# Fitting a minibinder to a proline-rich site

A proline near the start of a helix is the landmark of this site, with two more prolines in the preceding loop and a strand alongside. It belongs to a MIP18 family-like domain-containing protein from Planctomycetota, the target of a 69-residue helical minibinder. All structures and binding effects here are model predictions, not experimental findings.

Target sequence: MSDETTPQADPTTTPEATQGPDQEDILTALKAVKDPEIGVNIVDLGLIYAVQTREGEVDVEMTLTTPACPAGPQILGEATQVIESLQGVSKANVKLVMSPPWSPDRMSEDARDELGMF

Starting binder: SRRRRIYRELRRNYRRFARFARKRPSLGYIMLEYIAEGVGEREFFEERRERLSPEELMRALLEYLERNQ

Structure prediction before any mutation:
């Protein structure tokens, strides 16, 4: 049993009529979720560590800027809802991870520019 | 310390977190596991998650951290 070692991403012709979103679709959807304290979406903040899709389920590993972030409930809830709203998704499994810890170095250049950082 | 900072943030935002845990129990457990690991109390969470709702677990964790300052 080695399904997790199978290369994921080649969306060639699939035998099933229904197919779910790929990893890029999920990341794009997550850009709608912002950290309300910072005002930057969670993808550009570098909070998303991993995205995997399988059979209409989506697994996301992400972090917060601090463990008891006051925006944590909103971010977790919105991320889950956004993914579950995508066509072909039956379940979103969002996991919060401590390692590696988030740092400002994970932000995109656009996010750094928006916040006045270099 | 990190433990004390996380405890203060949890206490400060308790009502918001409790409301969330009540409305979204599965996500409440996810957030509490993350917080518990952050304060070095993963075992506390694991021992109780099968018996307590997320809101009850959050209250228990907060009280435990208060006692074990």
């Amino acid at each position: 049993m080695s399904d997790e070692t199978t290369p994921q991403a080649d969306p060639t012709t699939t035998p099933e009529a229904t197919q779910g979103p790929d990893q890029e679709d999920i990341l794009t959807a997550l850009k709608a979720v912002k950290d309300p304290e910072i005002g930057v979406n969670i993808v550009d903040l570098g909070l998303i560590y991993a995205v995997q899709t399988r059979e209409g389920e989506v697994d996301v590993e992400m972090t917060l800027t601090t463990p008891a972030c006051p925006a944590g409930p909103q971010i977790l809830g919105e991320a889950t809802q956004v993914i579950e709203s995508l066509q072909g998704v039956s379940k979103a499994n969002v996991k919060l991870v401590m390692s590696p810890p988030w740092s400002p170095d994970r932000m995109s250049e656009d996010a750094r520019d928006e916040l006045g950082m270099f | 310390s990190r433990r004390r900072r996380i405890y203060r943030e949890l206490r400060r935002n308790y009502r918001r977190f409790a409301r969330f845990a009540r409305k979204r129990p599965s996500l409440g457990y996810i957030m509490l596991e993350y917080i518990a690991e952050g304060v070095g109390e993963r075992e506390f969470f694991e021992e109780r998650r099968e018996r307590l709702s997320p809101e009850e677990l959050m209250r228990a964790l907060l009280e435990y951290l208060e006692r074990n300052q």

Every substitution is in the binder. Each variant is compared with the parent sequence, meaning the best design so far, and only a predicted gain is carried forward.

## Phe20 to Trp

What does a larger ring do at position 20 of the first helix?

Prediction: a loss. Phe20 rests against the target's Pro73 and Leu76, whereas the Trp variant has no reliable binding pose. The double ring may be too bulky for this spot.

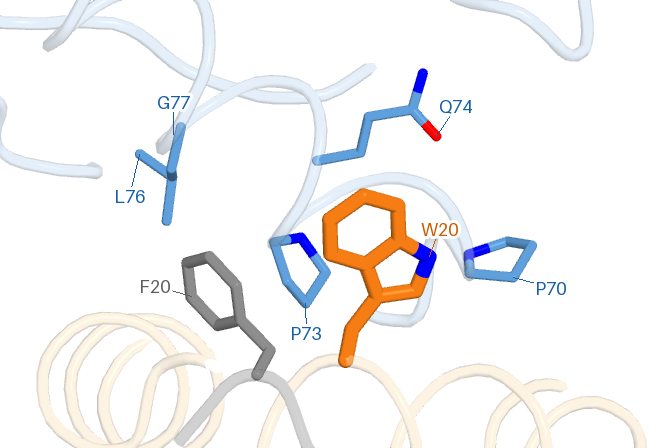
Phe20 to Trp near target Pro73 and Leu76, with the old side chain gray, the new one orange and target residues blue. The close-ups each come from a single predicted structure, whose polar contacts are dashed; the text follows the consensus of the predictions, so the two can differ.

## Tyr34 to Arg

Can Arg stand in for Tyr34 in the second helix?

Prediction: a large loss. Tyr34 hydrogen-bonds to target Thr63 and the Leu64 backbone while lying against Leu64, Pro67, Leu96, Val97 and Met98. With Arg, the complex becomes uncertain. A flexible, charged chain probably cannot replace a ring that both covers nonpolar surface and positions a hydroxyl.

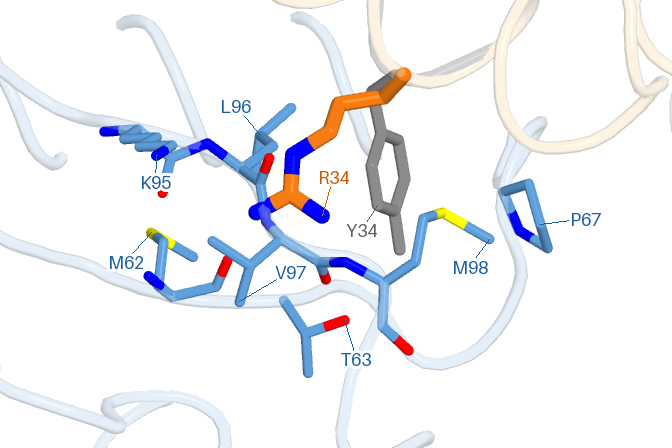
Tyr34 to Arg, overlaid on the parent pose, near target Thr63, Pro67 and Leu96.

## Ile30 to Val

What happens when Ile30, in the second helix, shrinks to Val?

Prediction: a gain, and Val30 enters the parent sequence. Both side chains touch target Leu76 and Leu96, so the contacts do not explain the difference. Val stays branched and nonpolar with one carbon fewer, and may simply fit more comfortably.

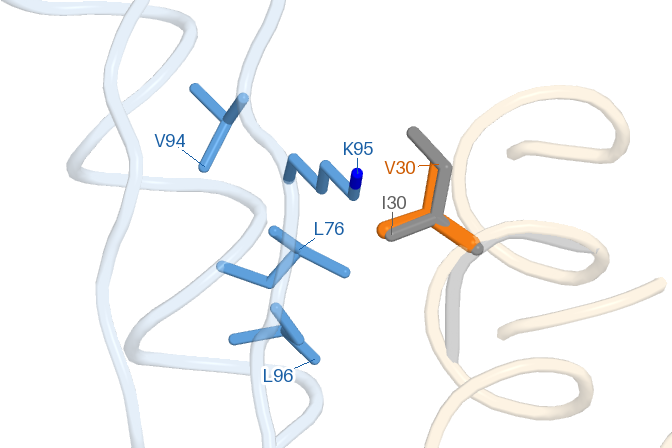
Ile30 to Val beside target Leu76 and Leu96.

## Phe20 to His

How does the smaller ring of His fare in place of Phe20?

Prediction: the loss is large. No dependable pose remains to replace the one that sets Phe against target Pro73 and Leu76. His is more polar, which plausibly suits those hydrocarbon side chains poorly.

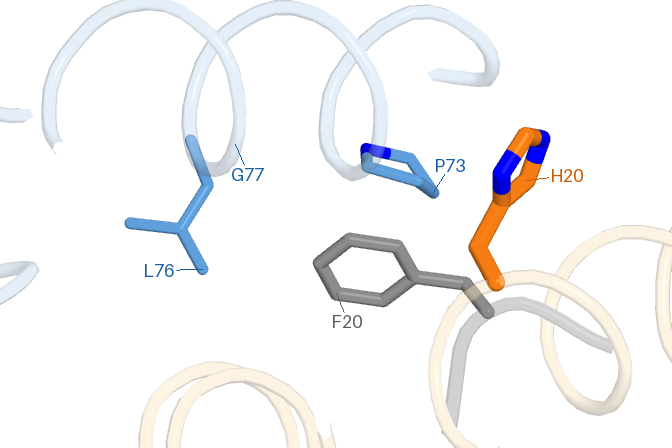
Phe20 to His, overlaid on the parent pose, near target Pro73 and Leu76.

## Ile6 to Arg

What follows from changing Ile6, early in the first helix, to Arg?

Prediction: a large loss. Ile6 leans on Pro67 in the target loop, and the Arg variant cannot be placed with confidence. Even this modest contact seems to favor a nonpolar side chain.

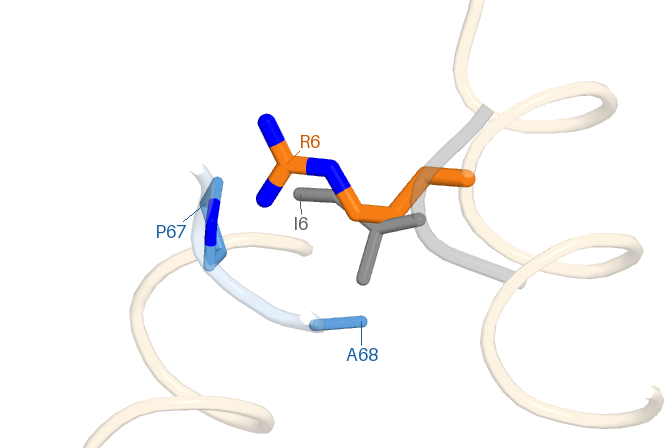
Ile6 to Arg, overlaid on the parent pose, near target Pro67 and Ala68.

## Val30 to Trp

How does the interface respond when Val30 grows to Trp?

Prediction: with a large loss. Val30 fits against target Leu76 and Leu96, while Trp leaves the binding arrangement in doubt. Together with the predicted gain from trimming Ile, this suggests that space here is limited.

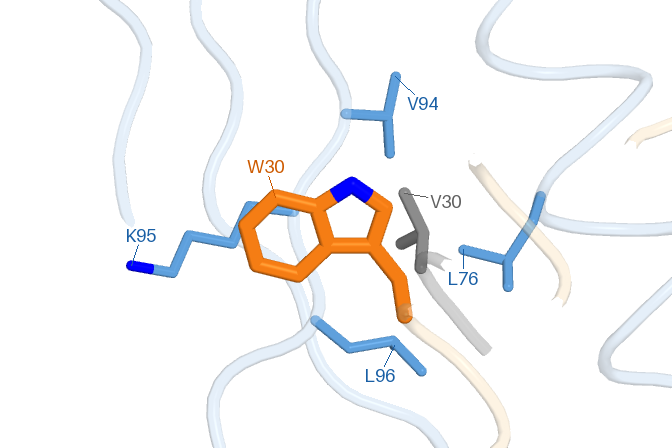
Val30 to Trp beside target Leu76 and Leu96.

## Glu9 to Arg and Asn13 to Leu

What comes of putting Arg at 9 and Leu at 13, a turn apart on the first helix?

Prediction: a large loss for the pair. In the parent sequence, Glu9 meets target Ala68 and Asn13 meets target Pro70; the variant has no trustworthy pose. The charge reversal, the removal of a polar amide, or both could be responsible.

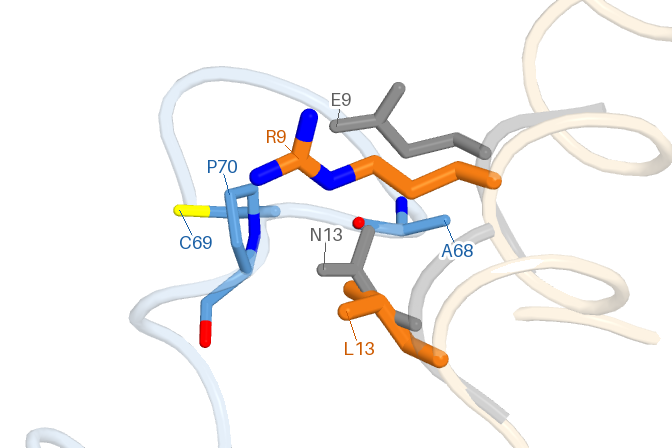
Glu9 to Arg and Asn13 to Leu, overlaid on the parent pose, near target Ala68 and Pro70.

## Phe20 to Tyr

What difference does one hydroxyl make when Phe20 becomes Tyr?

Prediction: it brings a large loss. Where Phe lies against target Pro73 and Leu76, the Tyr variant has no convincing placement. The ring itself is unchanged, so the hydroxyl may crowd its neighbors or lose contact with water without finding a hydrogen-bond partner.

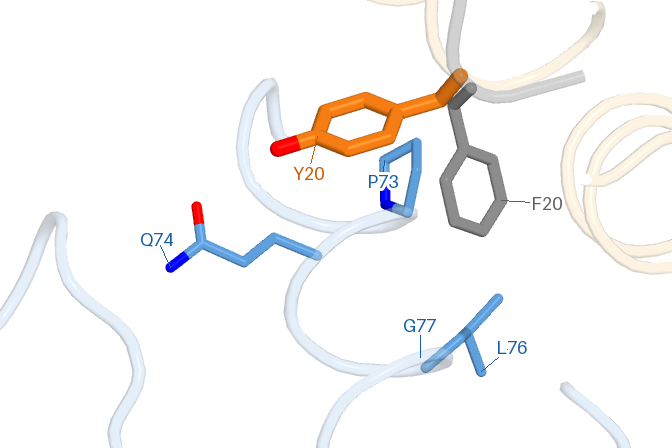
Phe20 to Tyr near target Pro73, Gln74, Leu76 and Gly77.

## Leu10 to Phe, Glu37 to Gln and Arg42 to Glu

What is the combined effect of Phe10, Gln37 and Glu42, one in each helix?

Prediction: a gain, so all three are kept. Before and after, position 10 only grazes target Ala68, position 37 only grazes target Met98, and position 42 has no lasting target contact. Elsewhere, binder Arg16 picks up target Pro73. A subtle repositioning may be involved, but no single substitution can take the credit.

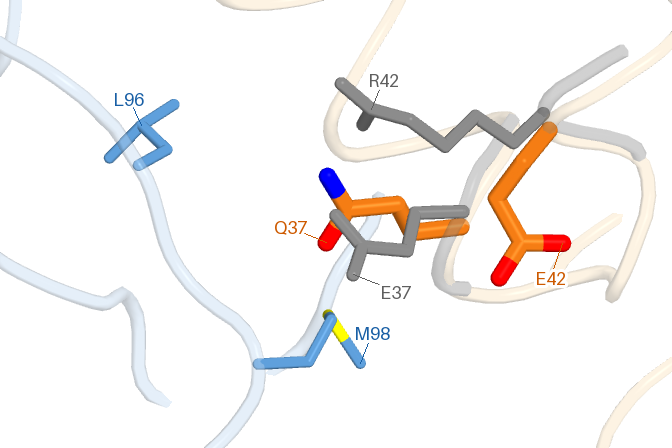
Glu37 to Gln and Arg42 to Glu, shown with target Leu96 and Met98.

## Phe17 to Pro, Leu27 to Val and Ile35 to Val

How does the binder fare with Pro17 in its first helix and Val27 and Val35 in its second?

Prediction: together they give a large loss. Phe17 spans target Ala68, Pro70 and Pro73, and Pro holds none of those contacts. Val27 keeps the contact that Leu makes with target Leu76 and adds Pro73, while Val35 gives up a faint touch on target Pro67 and Ala68. Binder Arg16 also loses its hydrogen bond to the target Pro70 backbone and its packing against Pro70 and Pro73.

Proline lacks the backbone NH that a helix uses for hydrogen bonding, so Pro17 could distort the helix as well as remove an aromatic surface. That makes it a likely suspect, although this variant does not isolate it.

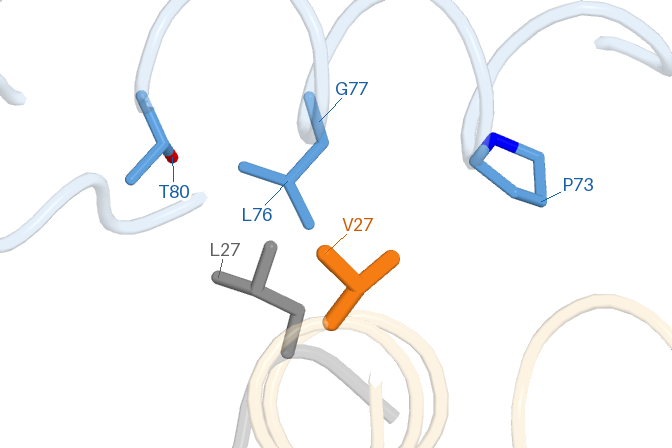
Leu27 to Val near target Pro73, Leu76 and Thr80.

## Leu32 to Val

Does it matter if Leu32, in the second helix, becomes Val?

Prediction: a gain, which carries Val32 forward. Neither side chain stays in touch with the target, so direct contacts offer no explanation. Elsewhere, binder Met31 now reaches target Leu96, and binder Phe17 lets go of target Pro70. The substitution may act indirectly, by adjusting how the helices sit.

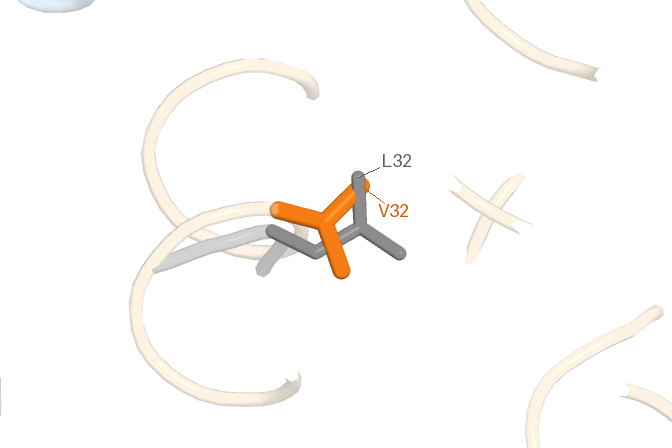
Leu32 to Val, with no target residue near enough to be drawn.

## Val30 to Tyr and Met31 to Val

What happens when position 30 grows to Tyr while its neighbor Met31 shrinks to Val?

Prediction: the result is a large loss. In the parent sequence, Val30 meets target Leu76, Lys95 and Leu96, and Met31 meets target Gly72 and Leu96. The variant adopts a different pose, in which neither new residue keeps a regular target contact. Crowding by Tyr30 would agree with the Trp result at that position, but the shorter reach of Val31 could also contribute.

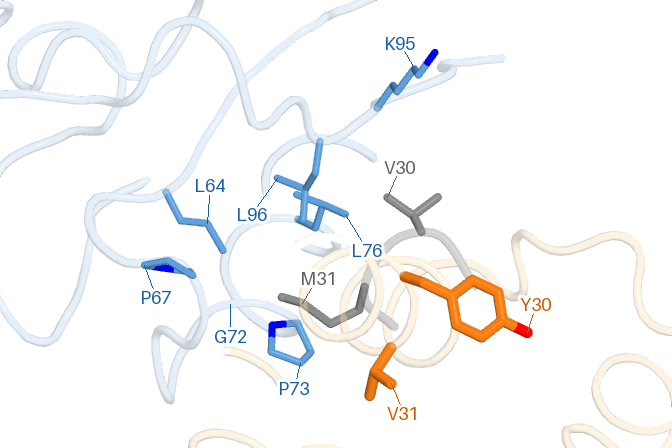
Val30 to Tyr and Met31 to Val near target Gly72, Leu76, Lys95 and Leu96.

## Phe20 to Trp in the updated parent sequence

How does Trp20 behave now that the parent sequence has changed around it?

Prediction: a large loss. This time Trp does lie against target Pro73 and Leu76, just as Phe does, but binder Met31 loses its contact with target Leu96. The larger ring may nudge the second helix out of position. A substitution can keep its own partners and still disturb another part of the interface.

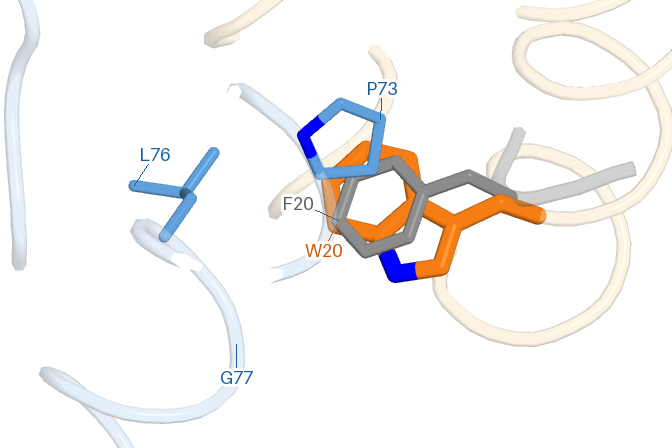
Phe20 to Trp beside target Pro73, Leu76 and Gly77.

## Phe20 to Tyr in the updated parent sequence

What does Tyr20 do in this same background?

Prediction: again the loss is large. The packing of Phe against target Pro73 and Leu76 gives way to an uncertain complex. The intervening substitutions do not seem to have made the hydroxyl any easier to accommodate.

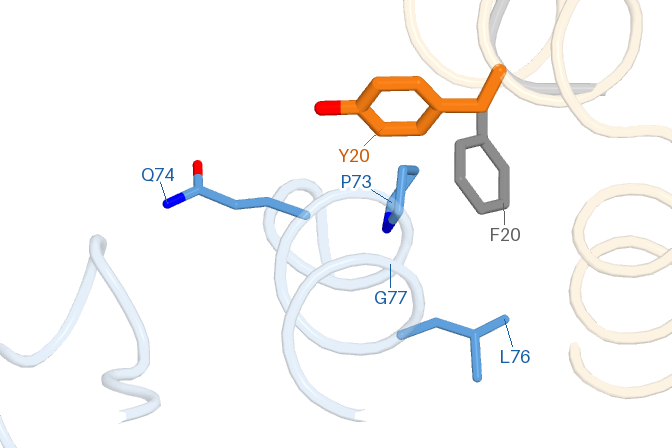
Phe20 to Tyr, overlaid on the parent pose, near target Pro73, Gln74 and Leu76.

## Arg16 to Tyr

What follows from exchanging Arg16, in the first helix, for Tyr?

Prediction: a large loss. Arg16 lies along target Pro70 and hydrogen-bonds to its backbone. Tyr gives up both interactions and touches target Pro73 instead. Its rigid ring may be unable to follow the path of the flexible Arg chain, leaving Pro70 less well covered.

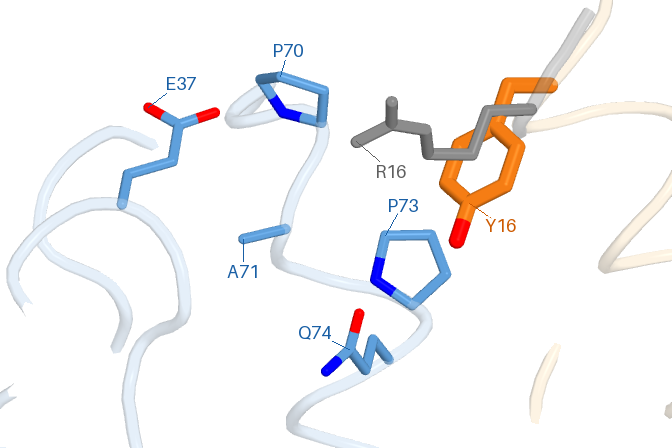
Arg16 to Tyr near target Pro70, Ala71 and Pro73.

## Arg16 to Ile and Met31 to Tyr

What comes of pairing Ile16 in the first helix with Tyr31 in the second?

Prediction: a gain, and both join the parent sequence. Ile16 cannot make the hydrogen bond that Arg does, but it stays against target Pro70. Tyr31 retains the contacts of Met with target Gly72 and Leu96, adds Leu64 and Pro73, and hydrogen-bonds to the Pro67 backbone.

The surroundings adjust too. Binder Asn13 forms a hydrogen bond to the target Ala68 backbone, binder Leu27 reaches target Thr80, and binder Ile35 settles against Ala68, while binder Glu9 loses a hydrogen bond to target Thr66. A Tyr ring bridging the target's loop, helix and strand is an appealing explanation, but neither substitution is tested alone, so the credit belongs to the pair.

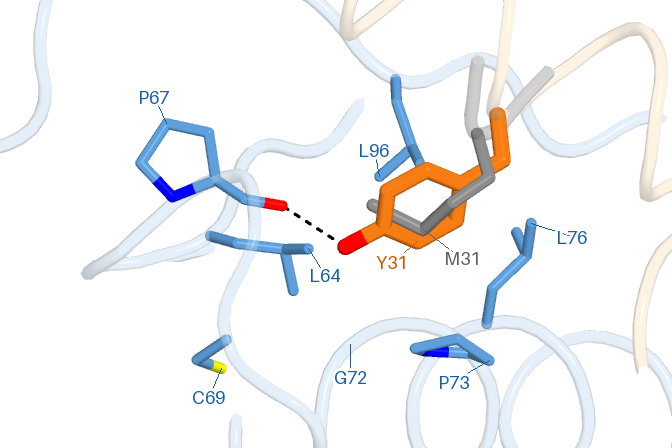
Met31 to Tyr among target Leu64, Pro67, Gly72, Pro73 and Leu96.

## Phe20 to Val

How does the small, nonpolar Val compare with Phe at position 20?

Prediction: it gives a large loss. The variant has no reliable pose, perhaps because Val is too short to cover target Pro73 and Leu76 as the flat Phe ring does. Val also favors helices less. Being nonpolar does not appear to be enough here.

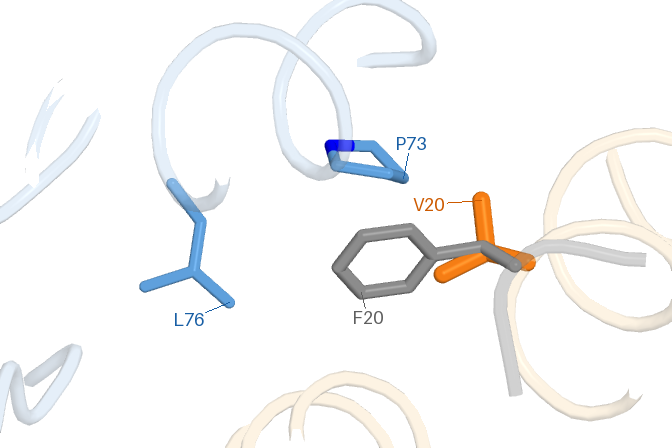
Phe20 to Val near target Pro73 and Leu76.

## The resulting design

The best design overall is the variant that introduces Ile16 and Tyr31. It also carries Phe10, Val30, Val32, Gln37 and Glu42. Against the starting binder it shows a large predicted gain, and its interface is modelled with confidence.

Final binder: SRRRRIYREFRRNYRIFARFARKRPSLGYVYVEYIAQGVGEEEFFEERRERLSPEELMRALLEYLERNQ

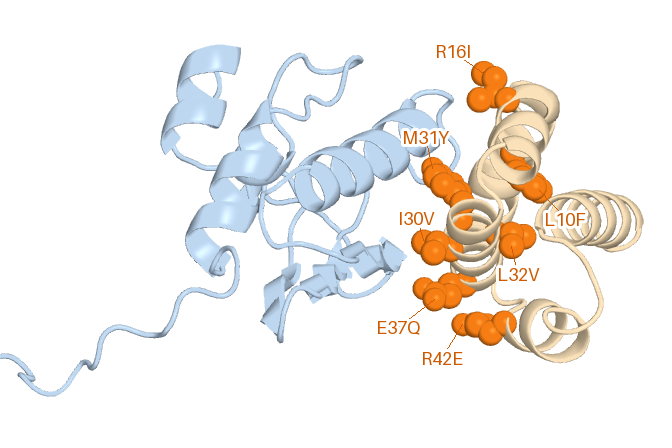
The whole final complex, with the target pale blue, the binder pale orange and side chains that differ from the start as orange spheres.

## What this target wants from a binder

The predictions favor a mostly nonpolar face, built from two helices, that covers the target's three prolines together with its Leu76 and Leu96. Aromatic rings carry much of the interface. Binder Phe17 lies against target Ala68 and Pro73, and binder Phe20 against Pro73 and Leu76. Binder Tyr31 and Tyr34 combine broad packing with hydrogen bonds to the target loop, the first to the Pro67 backbone and the second to Thr63 and the Leu64 backbone.

Around these rings, the favored design uses aliphatic side chains: Ile6 on target Pro67, Ile16 on target Pro70, Leu27 on target Leu76 and Thr80, Ile35 on target Ala68, and a compact Val30 against target Leu76, Lys95 and Leu96. Two binder amides, Asn13 and Gln37, hydrogen-bond to the target backbone at Ala68 and Met98, respectively.

The predictions argue for leaving Phe20 alone, since Trp, Tyr, His and Val all do worse. They also disfavor Arg at positions 6 and 34, a bulky ring at 30, and Tyr at 16. Pro17, Val31 and the pairing of Arg9 with Leu13 deserve caution too, although their predicted losses come only from variants with several substitutions.